The target is a LIM zinc-binding domain-containing protein from Tylenchina, possibly just one domain of it: MHIPGNNPPLCDICSEPVDFTEPKVKIQKQIIHKECFKCIICDEQLEIGCCAMDHGLCRYFGPMWFCQVHMGLGSGEKYALMKQRMQEMRQK

The starting binder is a nanobody, numbered sequentially along its chain: QVQLQESGGGLVQAGGSLRLSCAASGYTLSRAATGWYRQAPGKEREFVAAIYRGGGTEYADSVKGRFTISRDNAKNTVYLQMNSLKPEDTAVYYCAAGSWRGFLPEYWGQGTQVTVSS

In silico complex, binder last:
């Protein structure tokens, strides 16, 4: 039994608790489930050192990460690809 | 246990206004995207509006300029102000929250009926 203060950290991507036994990534003051640490555009599993956030998009949407391929795009193109994916997901 | 509870629905005449509320427990809305969806009888559920963790908002074209989404972090509540209502806005309105990565819903409320009479 382990009860360290009753407040497990929350994943900065999905806002669900990150149990201390779960795989996680700690990066730039974020705590993220390993399963959530994926490119917002293509779902590629991310690794530290091969990904980046976009400052402007993060200020608008909140934390999000791009893979090595997509991190090099301009912010407008990233946004367009994100919107396309959001529209697809919203249609189920 | 996450619960989303919608309120504020009802019957209103065309041109009228309603304000929907979505209160959350077991989930902090300010850390995620929260949105409103609606479903009319015999139609597929459709996106209405979203407010993102960073405060950005998005609206379906059909409601843009008439509806406003907002969030009160202290009350852990999201609102949908609906103005200039039309009969085609008649639907069950659902609050939804969570992420696929902060802006796709994983949790849904039970819905609140909005009926706009001509």
């Amino acid at each position: 039994m382990h009860i360290p203060g009753n407040n497990p950290p929350l994943c900065d991507i999905c806002s669900e608790p990150v149990d201390f036994t779960e795989p996680k990534v700690k990066i730039q003051k974020q705590i993220i489930h390993k399963e959530c640490f994926k490119c917002i555009i293509c779902d590629e599993q991310l690794e530290i050192g091969c990904c980046a956030m976009d400052h402007g998009l993060c200020r608008y949407f909140g934390p999000m990460w791009f893979c090595q391929v997509h991190m090099g795009l301009g912010s407008g193109e990233k946004y367009a690809l994100m919107k396309q994916r959001m529209q697809e997901m919203r249609q189920k | 246990q996450v619960q989303l509870q919608e309120s504020g629905g009802g019957l209103v005449q065309a041109g009228g206004s309603l304000r929907l509320s979505c209160a959350a427990s077991g989930y902090t809305l300010s850390r995620a995207a929260t949105g409103w969806y609606r479903q009319a009888p015999g139609k597929e559920r459709e996106f209405v509006a979203a407010i993102y963790r960073g405060g950005g908002t998005e609206y379906a074209d059909s409601v843009k300029g008439r509806f406003t989404i907002s969030r009160d972090n202290a009350k852990n509540t999201v609102y949908l102000q609906m103005n200039s209502l039309k009969p085609e806005d008649t639907a069950v309105y659902y609050c939804a929250a969570g992420s696929w990565r902060g802006f796709l819903p994983e949790y849904w409320g039970q819905g609140t009926q909005v009926t706009v009479s001509s």

All structures and binding outcomes here come from computer predictions, not from measurements.

## Round 1: Y52W, T57P, F103H

In the binder's CDR2, Y52 rests on target F61 and M86 and hydrogen-bonds to R90, while T57 makes a backbone hydrogen bond to Y60. In CDR3, F103 lies against target I40 and M86. Together, Y52W, T57P and F103H are expected to hurt badly. The variant has no reliable docked structure, so the cause cannot be traced, and the starting design remains the parent sequence.

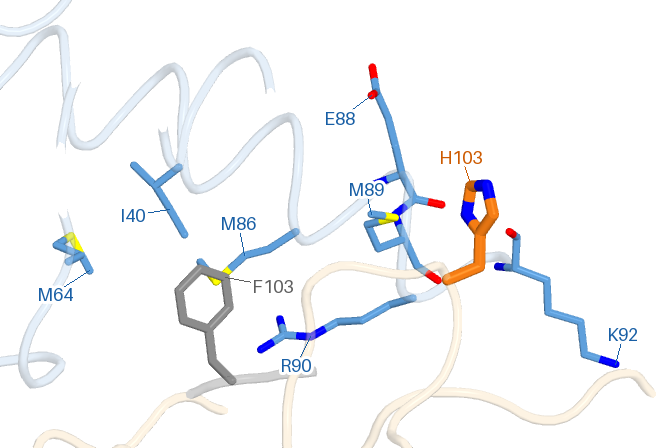
F103H, laid onto the earlier pose near target I40, M86 and M89, with the old side chain gray, the new one orange and target residues blue. These views use one predicted model apiece and draw its polar contacts as dashes; the text goes by what most predictions agree on, which may be fewer bonds.

## Round 2: R53W, G55V, L104W

Binder R53 forms a salt bridge with target D12, touches P63 and bonds to the backbones of D12 and F61. G55 only grazes Y60, and L104 contacts M89. The predicted effect of R53W, G55V and L104W is positive, and this becomes the parent sequence.

W53 covers target D12, G62 and P63 and keeps the F61 bond. V55 leans on R59 and Y60, pairing with their backbones, and W104 spans M89 and R90. Broader packing probably outweighs the lost salt bridge, though no mutation can be credited alone.

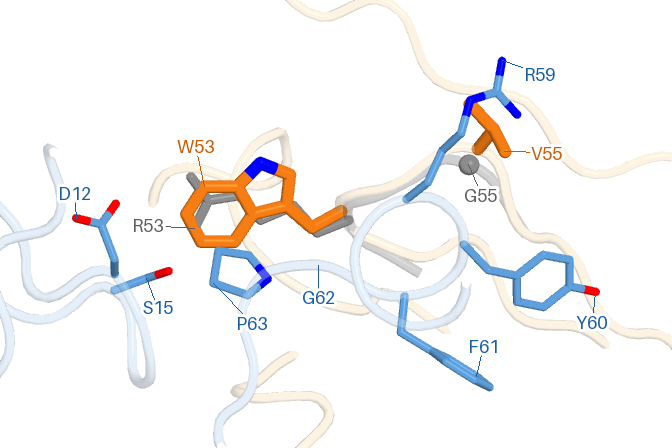
R53W and G55V beside target D12 and the stretch from R59 to P63.

## Round 3: G102F, F103Y, E106K

In the parent's CDR3, G102 and E106 have no lasting target contact, while F103 sits among target I40, R85, M86 and M89. G102F, F103Y and E106K are expected to help, and all three are carried forward.

F102 reaches target C36, Y103 hydrogen-bonds to R85 and the I40 backbone, and K106 forms a salt bridge with E16. The charge reversal plausibly suits this acidic neighbor, and the tyrosine adds polar bonds without giving up a ring. Their separate contributions are unknown.

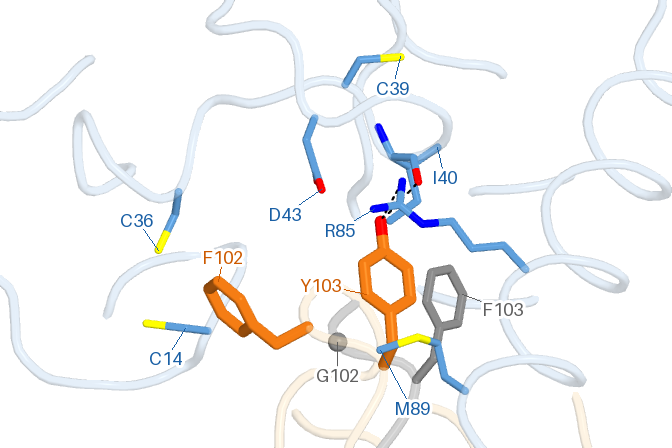
F103Y and G102F with target C36, I40, R85 and M89.

## Round 4: G54S

Binder G54 shares a backbone hydrogen bond with target F61. Adding a side chain through G54S has a negative predicted effect, so the glycine stays.

Serine keeps that bond and adds others to the backbones of target C58 and G62. However, binder Y52 loses contact with Y60, and V55 loses its bond to R59. The new contacts seem to come at the expense of the surrounding loop's fit.

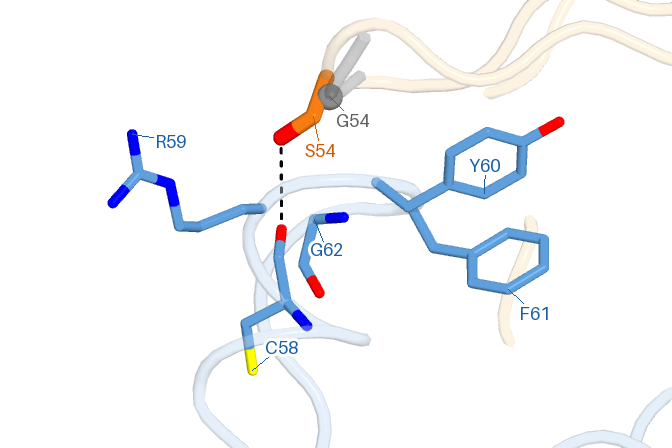
G54S next to target C58 through G62.

## Round 5: Y52S

Y52S replaces the binder ring that packs against target Y60 and F61 and hydrogen-bonds to R90. It is expected to hurt greatly, and the parent sequence is kept.

S52 still touches F61 and bonds to the Y60 backbone, but binder W53 and V55 lose backbone bonds to F61 and R59. The ring may brace CDR2 against the target in a way that serine cannot.

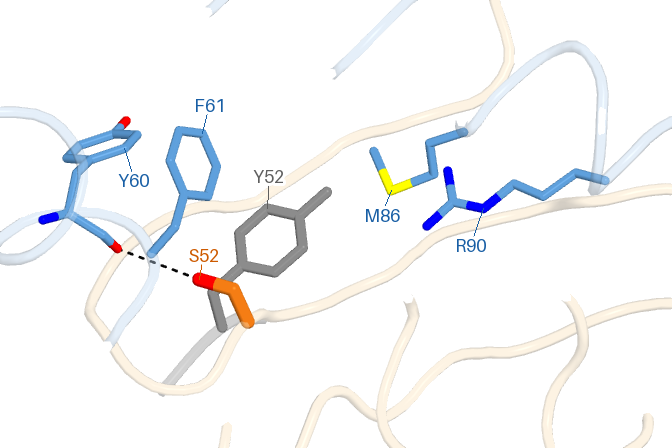
Y52S with target Y60, F61, M86 and R90.

## Round 6: Y52F

Y52F removes only the hydroxyl, which bonds to target R90, from the ring lying on Y60 and F61. The predicted effect is neutral, and the parent retains tyrosine.

F52 packs against target Y60, F61 and M86 with no bond to R90. Read alongside Y52S, this suggests that the ring matters and the hydroxyl is dispensable.

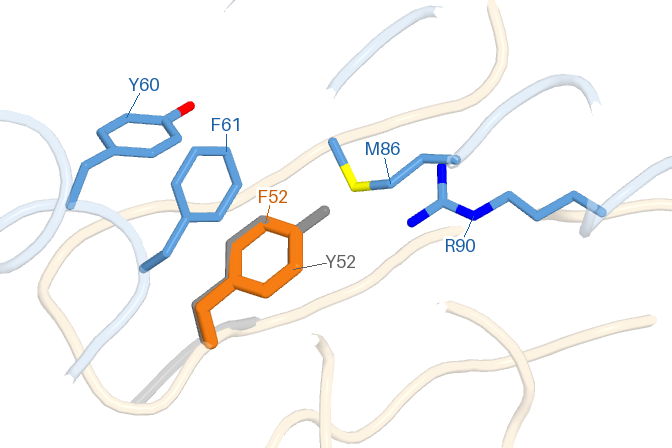
Y52F with target Y60, F61, M86 and R90.

## Round 7: R31K

In CDR1, binder R31 lies along target L10, forms a salt bridge with D12 and makes a backbone hydrogen bond to S15. R31K, which preserves the charge, is expected to hurt and is dropped.

Only the S15 bond survives, and binder Y27 and Y52 lose hydrogen bonds to C14 and R90. Arginine's longer reach and flat tip probably matter as well as its charge.

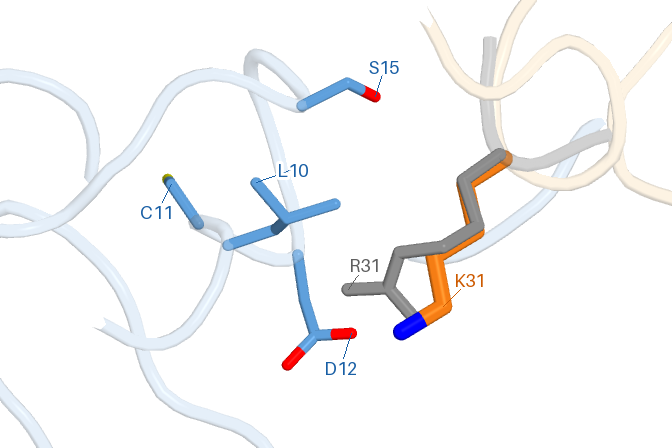
R31K near target L10, D12 and S15.

## Round 8: G56Y

Binder G56 pairs its backbone with that of target Y60. For G56Y the predicted effect is negative, leaving the parent sequence unchanged.

The new ring contacts target Y60 and F61 and hydrogen-bonds to Y79. Yet the original backbone pairing disappears, as do the backbone bonds of binder W53 and T57. A side chain here likely keeps CDR2 from lying close against the target.

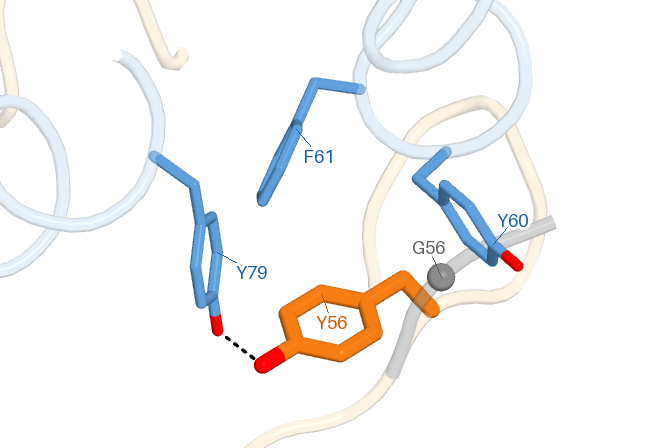
G56Y with target Y60, F61 and Y79.

## Round 9: Y52F, F102N, Y107M

Binder Y52 contacts target Y60, F61 and R90, F102 touches C36, and Y107 both packs against and hydrogen-bonds to E16. Combining Y52F, F102N and Y107M is expected to hurt severely, and none is kept.

F52 sits on target F61 and M86, N102 merely brushes M89, and M107 finds no stable partner. Binder K106 also loses its salt bridge to E16. Since Y52F alone is neutral, the CDR3 mutations are the likelier cause.

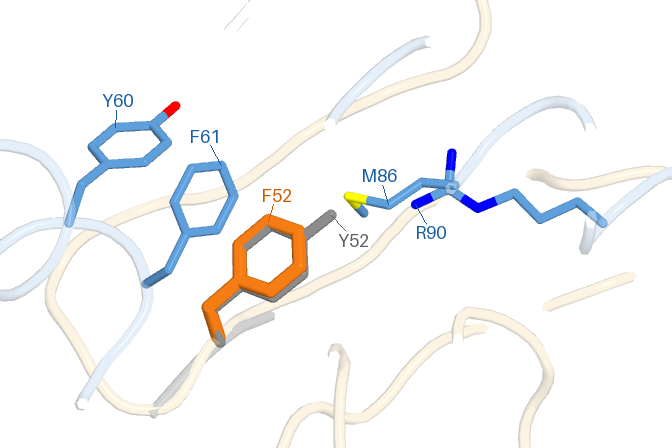
Y52F with target Y60, F61, M86 and R90.

## Round 10: Y27F, Y103G, Y107D

Binder Y27 bonds to the target's C14 backbone and rests on S15 and E16. Y103 engages I40, R85 and M89, and Y107 holds E16. Y27F, Y103G and Y107D have a strongly negative predicted effect, so the parent sequence stands.

F27 and D107 make no steady contact, and G103 scarcely reaches M89. Each tyrosine's hydrogen bonding is gone, and aspartate may be repelled by target E16, but these costs cannot be separated.

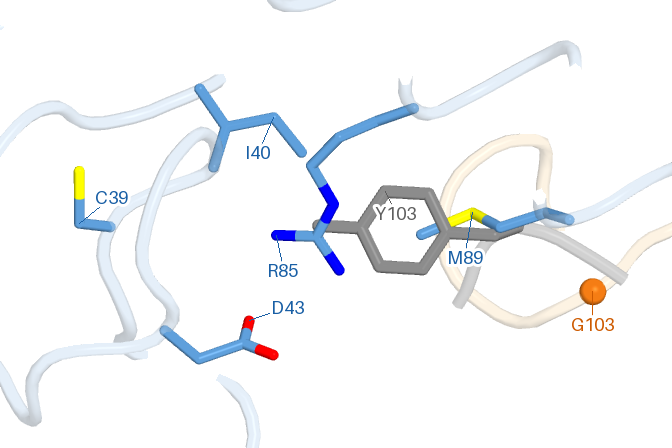
Y103G near target I40, R85 and M89.

## Round 11: V55Q, R101Y, K106H

Binder V55 lies against target R59 and Y60. R101 packs along I13, K38 and I40 and forms a salt bridge with D43, while K106 pairs with E16. V55Q, R101Y and K106H are expected to hurt and are not adopted.

Q55 retains only a backbone bond to Y60, and H106 disengages. Y101 contacts target I13, I40 and M64 and bonds to the W65 backbone. That apparently does not repay the lost salt bridges and CDR2 packing.

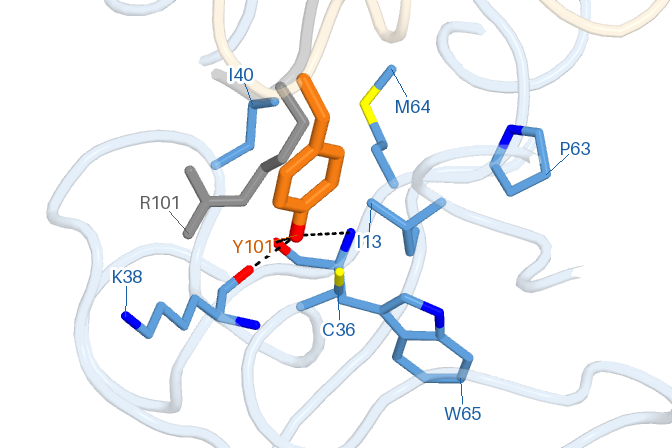
R101Y with target I13, K38, I40, M64 and W65.

## Round 12: Y103V

Binder Y103 hydrogen-bonds to target R85 and the I40 backbone while resting on R85 and M89. With Y103V, the predicted effect is negative, and tyrosine stays.

Valine touches M86 and R90 instead and makes neither hydrogen bond. It is probably too short to link the target's I40 loop with the helix carrying R85.

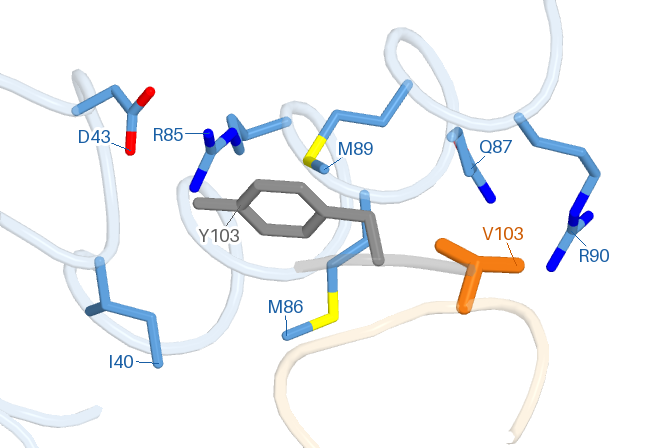
Y103V with target I40, R85, M86, M89 and R90.

## Round 13: G56D, T57I, Y103F

Binder G56 and T57 both make backbone hydrogen bonds to target Y60, and Y103 bonds to I40 and R85. G56D, T57I and Y103F are expected to hurt substantially, so the parent carries on.

D56 gains a salt bridge with target K83 and a hydrogen bond to Y79, but positions 56 and 57 both lose their Y60 bonds. F103 packs in the same region without hydrogen bonding. The result fits a preference for glycine at 56, without isolating it.

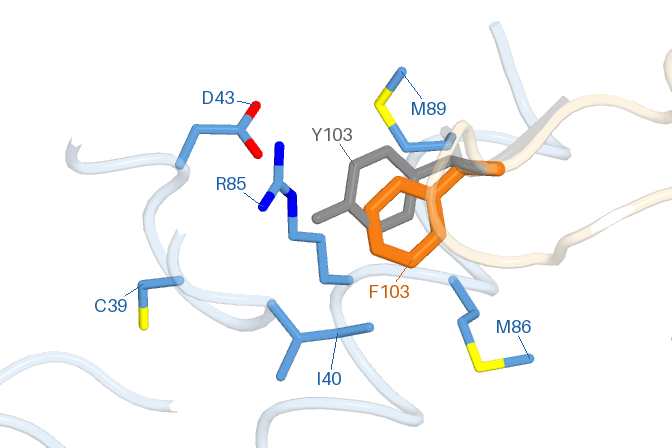
Y103F among target I40, R85, M86 and M89.

## Round 14: Y52N, G56L, Y103N

In the parent sequence, Y52 contacts target Y60, F61 and R90, G56 pairs with the Y60 backbone, and Y103 engages I40, R85 and M89. The predicted effect of Y52N, G56L and Y103N is negative, and they are set aside.

N52 bonds to the Y60 backbone and touches M86, while N103 loses its hold. L56 packs against target Y60, F61, Y79 and M86, but CDR2 sheds backbone bonds. That packing might partly replace the missing ring at 52, since the loss is milder than for Y52S alone.

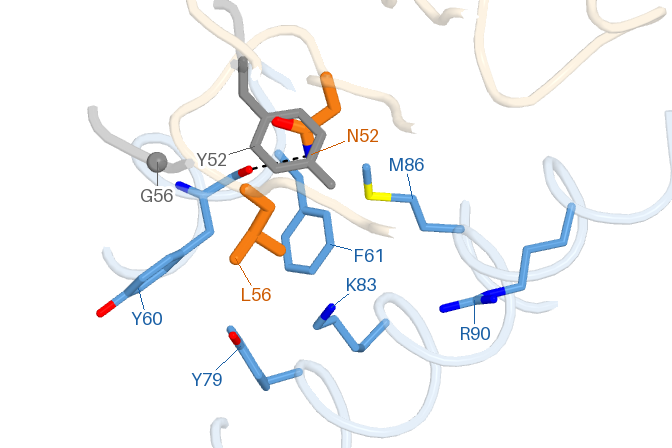
Y52N and G56L with target Y60, F61, Y79 and M86.

## Round 15: Y27L, Y52W, Y107K

Binder Y27 contacts target C14, S15 and E16, Y52 contacts Y60, F61 and R90, and Y107 holds E16. Y27L, Y52W and Y107K are expected to hurt heavily, and the parent sequence is retained.

As in round 1, which also includes Y52W, no dependable complex emerges. Tryptophan may be too large here, but it is never tested alone.

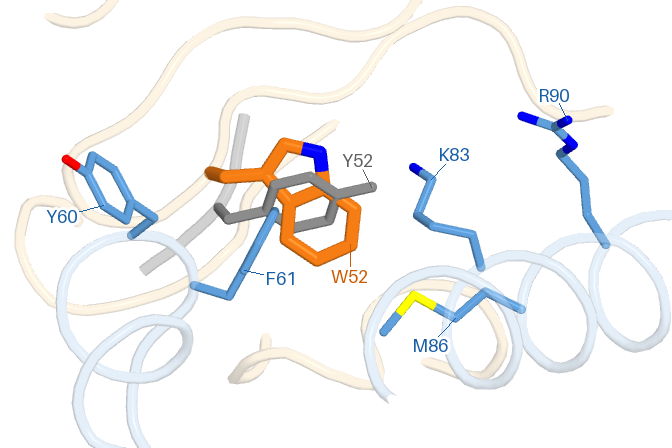
Y52W with target Y60, F61, M86 and R90.

## Round 16: W100I

In CDR3, binder W100 packs among target I40, F61, M64, M82 and M86. W100I is expected to help greatly, and it joins the parent sequence.

Isoleucine touches just F61 and M86. Elsewhere, binder R31 gains a bond to the C11 backbone, while Y52 loses its R90 bond and V55 its packing on Y60. These contacts do not explain so large a gain, though a smaller hydrophobic side chain may relieve crowding.

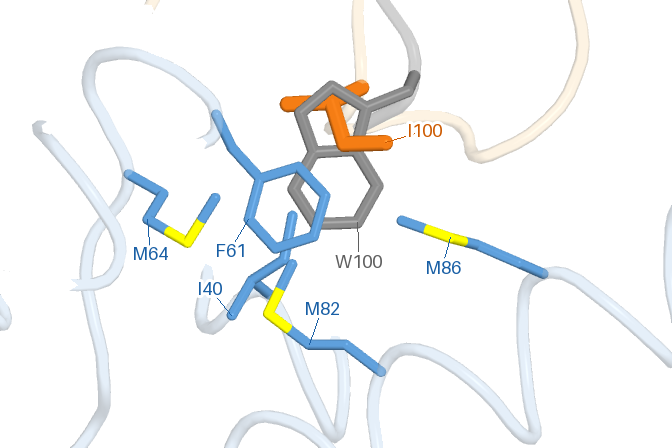
W100I with target I40, F61, M64, M82 and M86.

## The resulting design

The best design carries R53W, G55V, W100I, G102F, F103Y, L104W and E106K. It has a confidently modelled interface and is predicted to bind far better than the start: QVQLQESGGGLVQAGGSLRLSCAASGYTLSRAATGWYRQAPGKEREFVAAIYWGVGTEYADSVKGRFTISRDNAKNTVYLQMNSLKPEDTAVYYCAAGSIRFYWPKYWGQGTQVTVSS

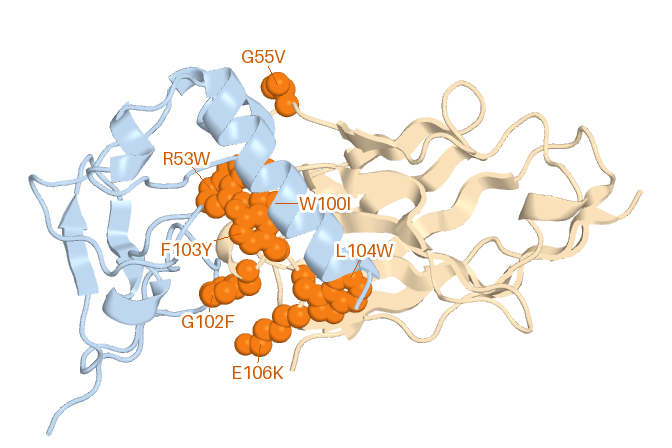
The final complex, with the target pale blue, the binder pale orange and side chains that differ from the start as orange spheres.

Along target R59 to P63, the predictions favor a CDR2 held close by backbone hydrogen bonds. That means glycine at binder positions 54 and 56 and a tyrosine or phenylalanine at 52. W53 and V55 add packing here, although they are supported only as a group with W104.

On the target surface around I40, F61, M86 and M89, the predictions prefer isoleucine to tryptophan at binder position 100. They favor tyrosine at 103, which can both pack and reach the I40 backbone, with W104 covering M89 and R90. F102 makes no steady contact in the final model, so its role is uncertain.

At the target's acidic residues, the favored binder partners are R31 for D12, R101 for D43, and K106 and Y107 for E16, with Y27 alongside. Of these, only R31 is tested alone, and lysine does not replace it.

The predictions argue against side chains at 54 or 56, even ones that add contacts, against small residues at 52 or 103, and, more tentatively, against tryptophan at 52.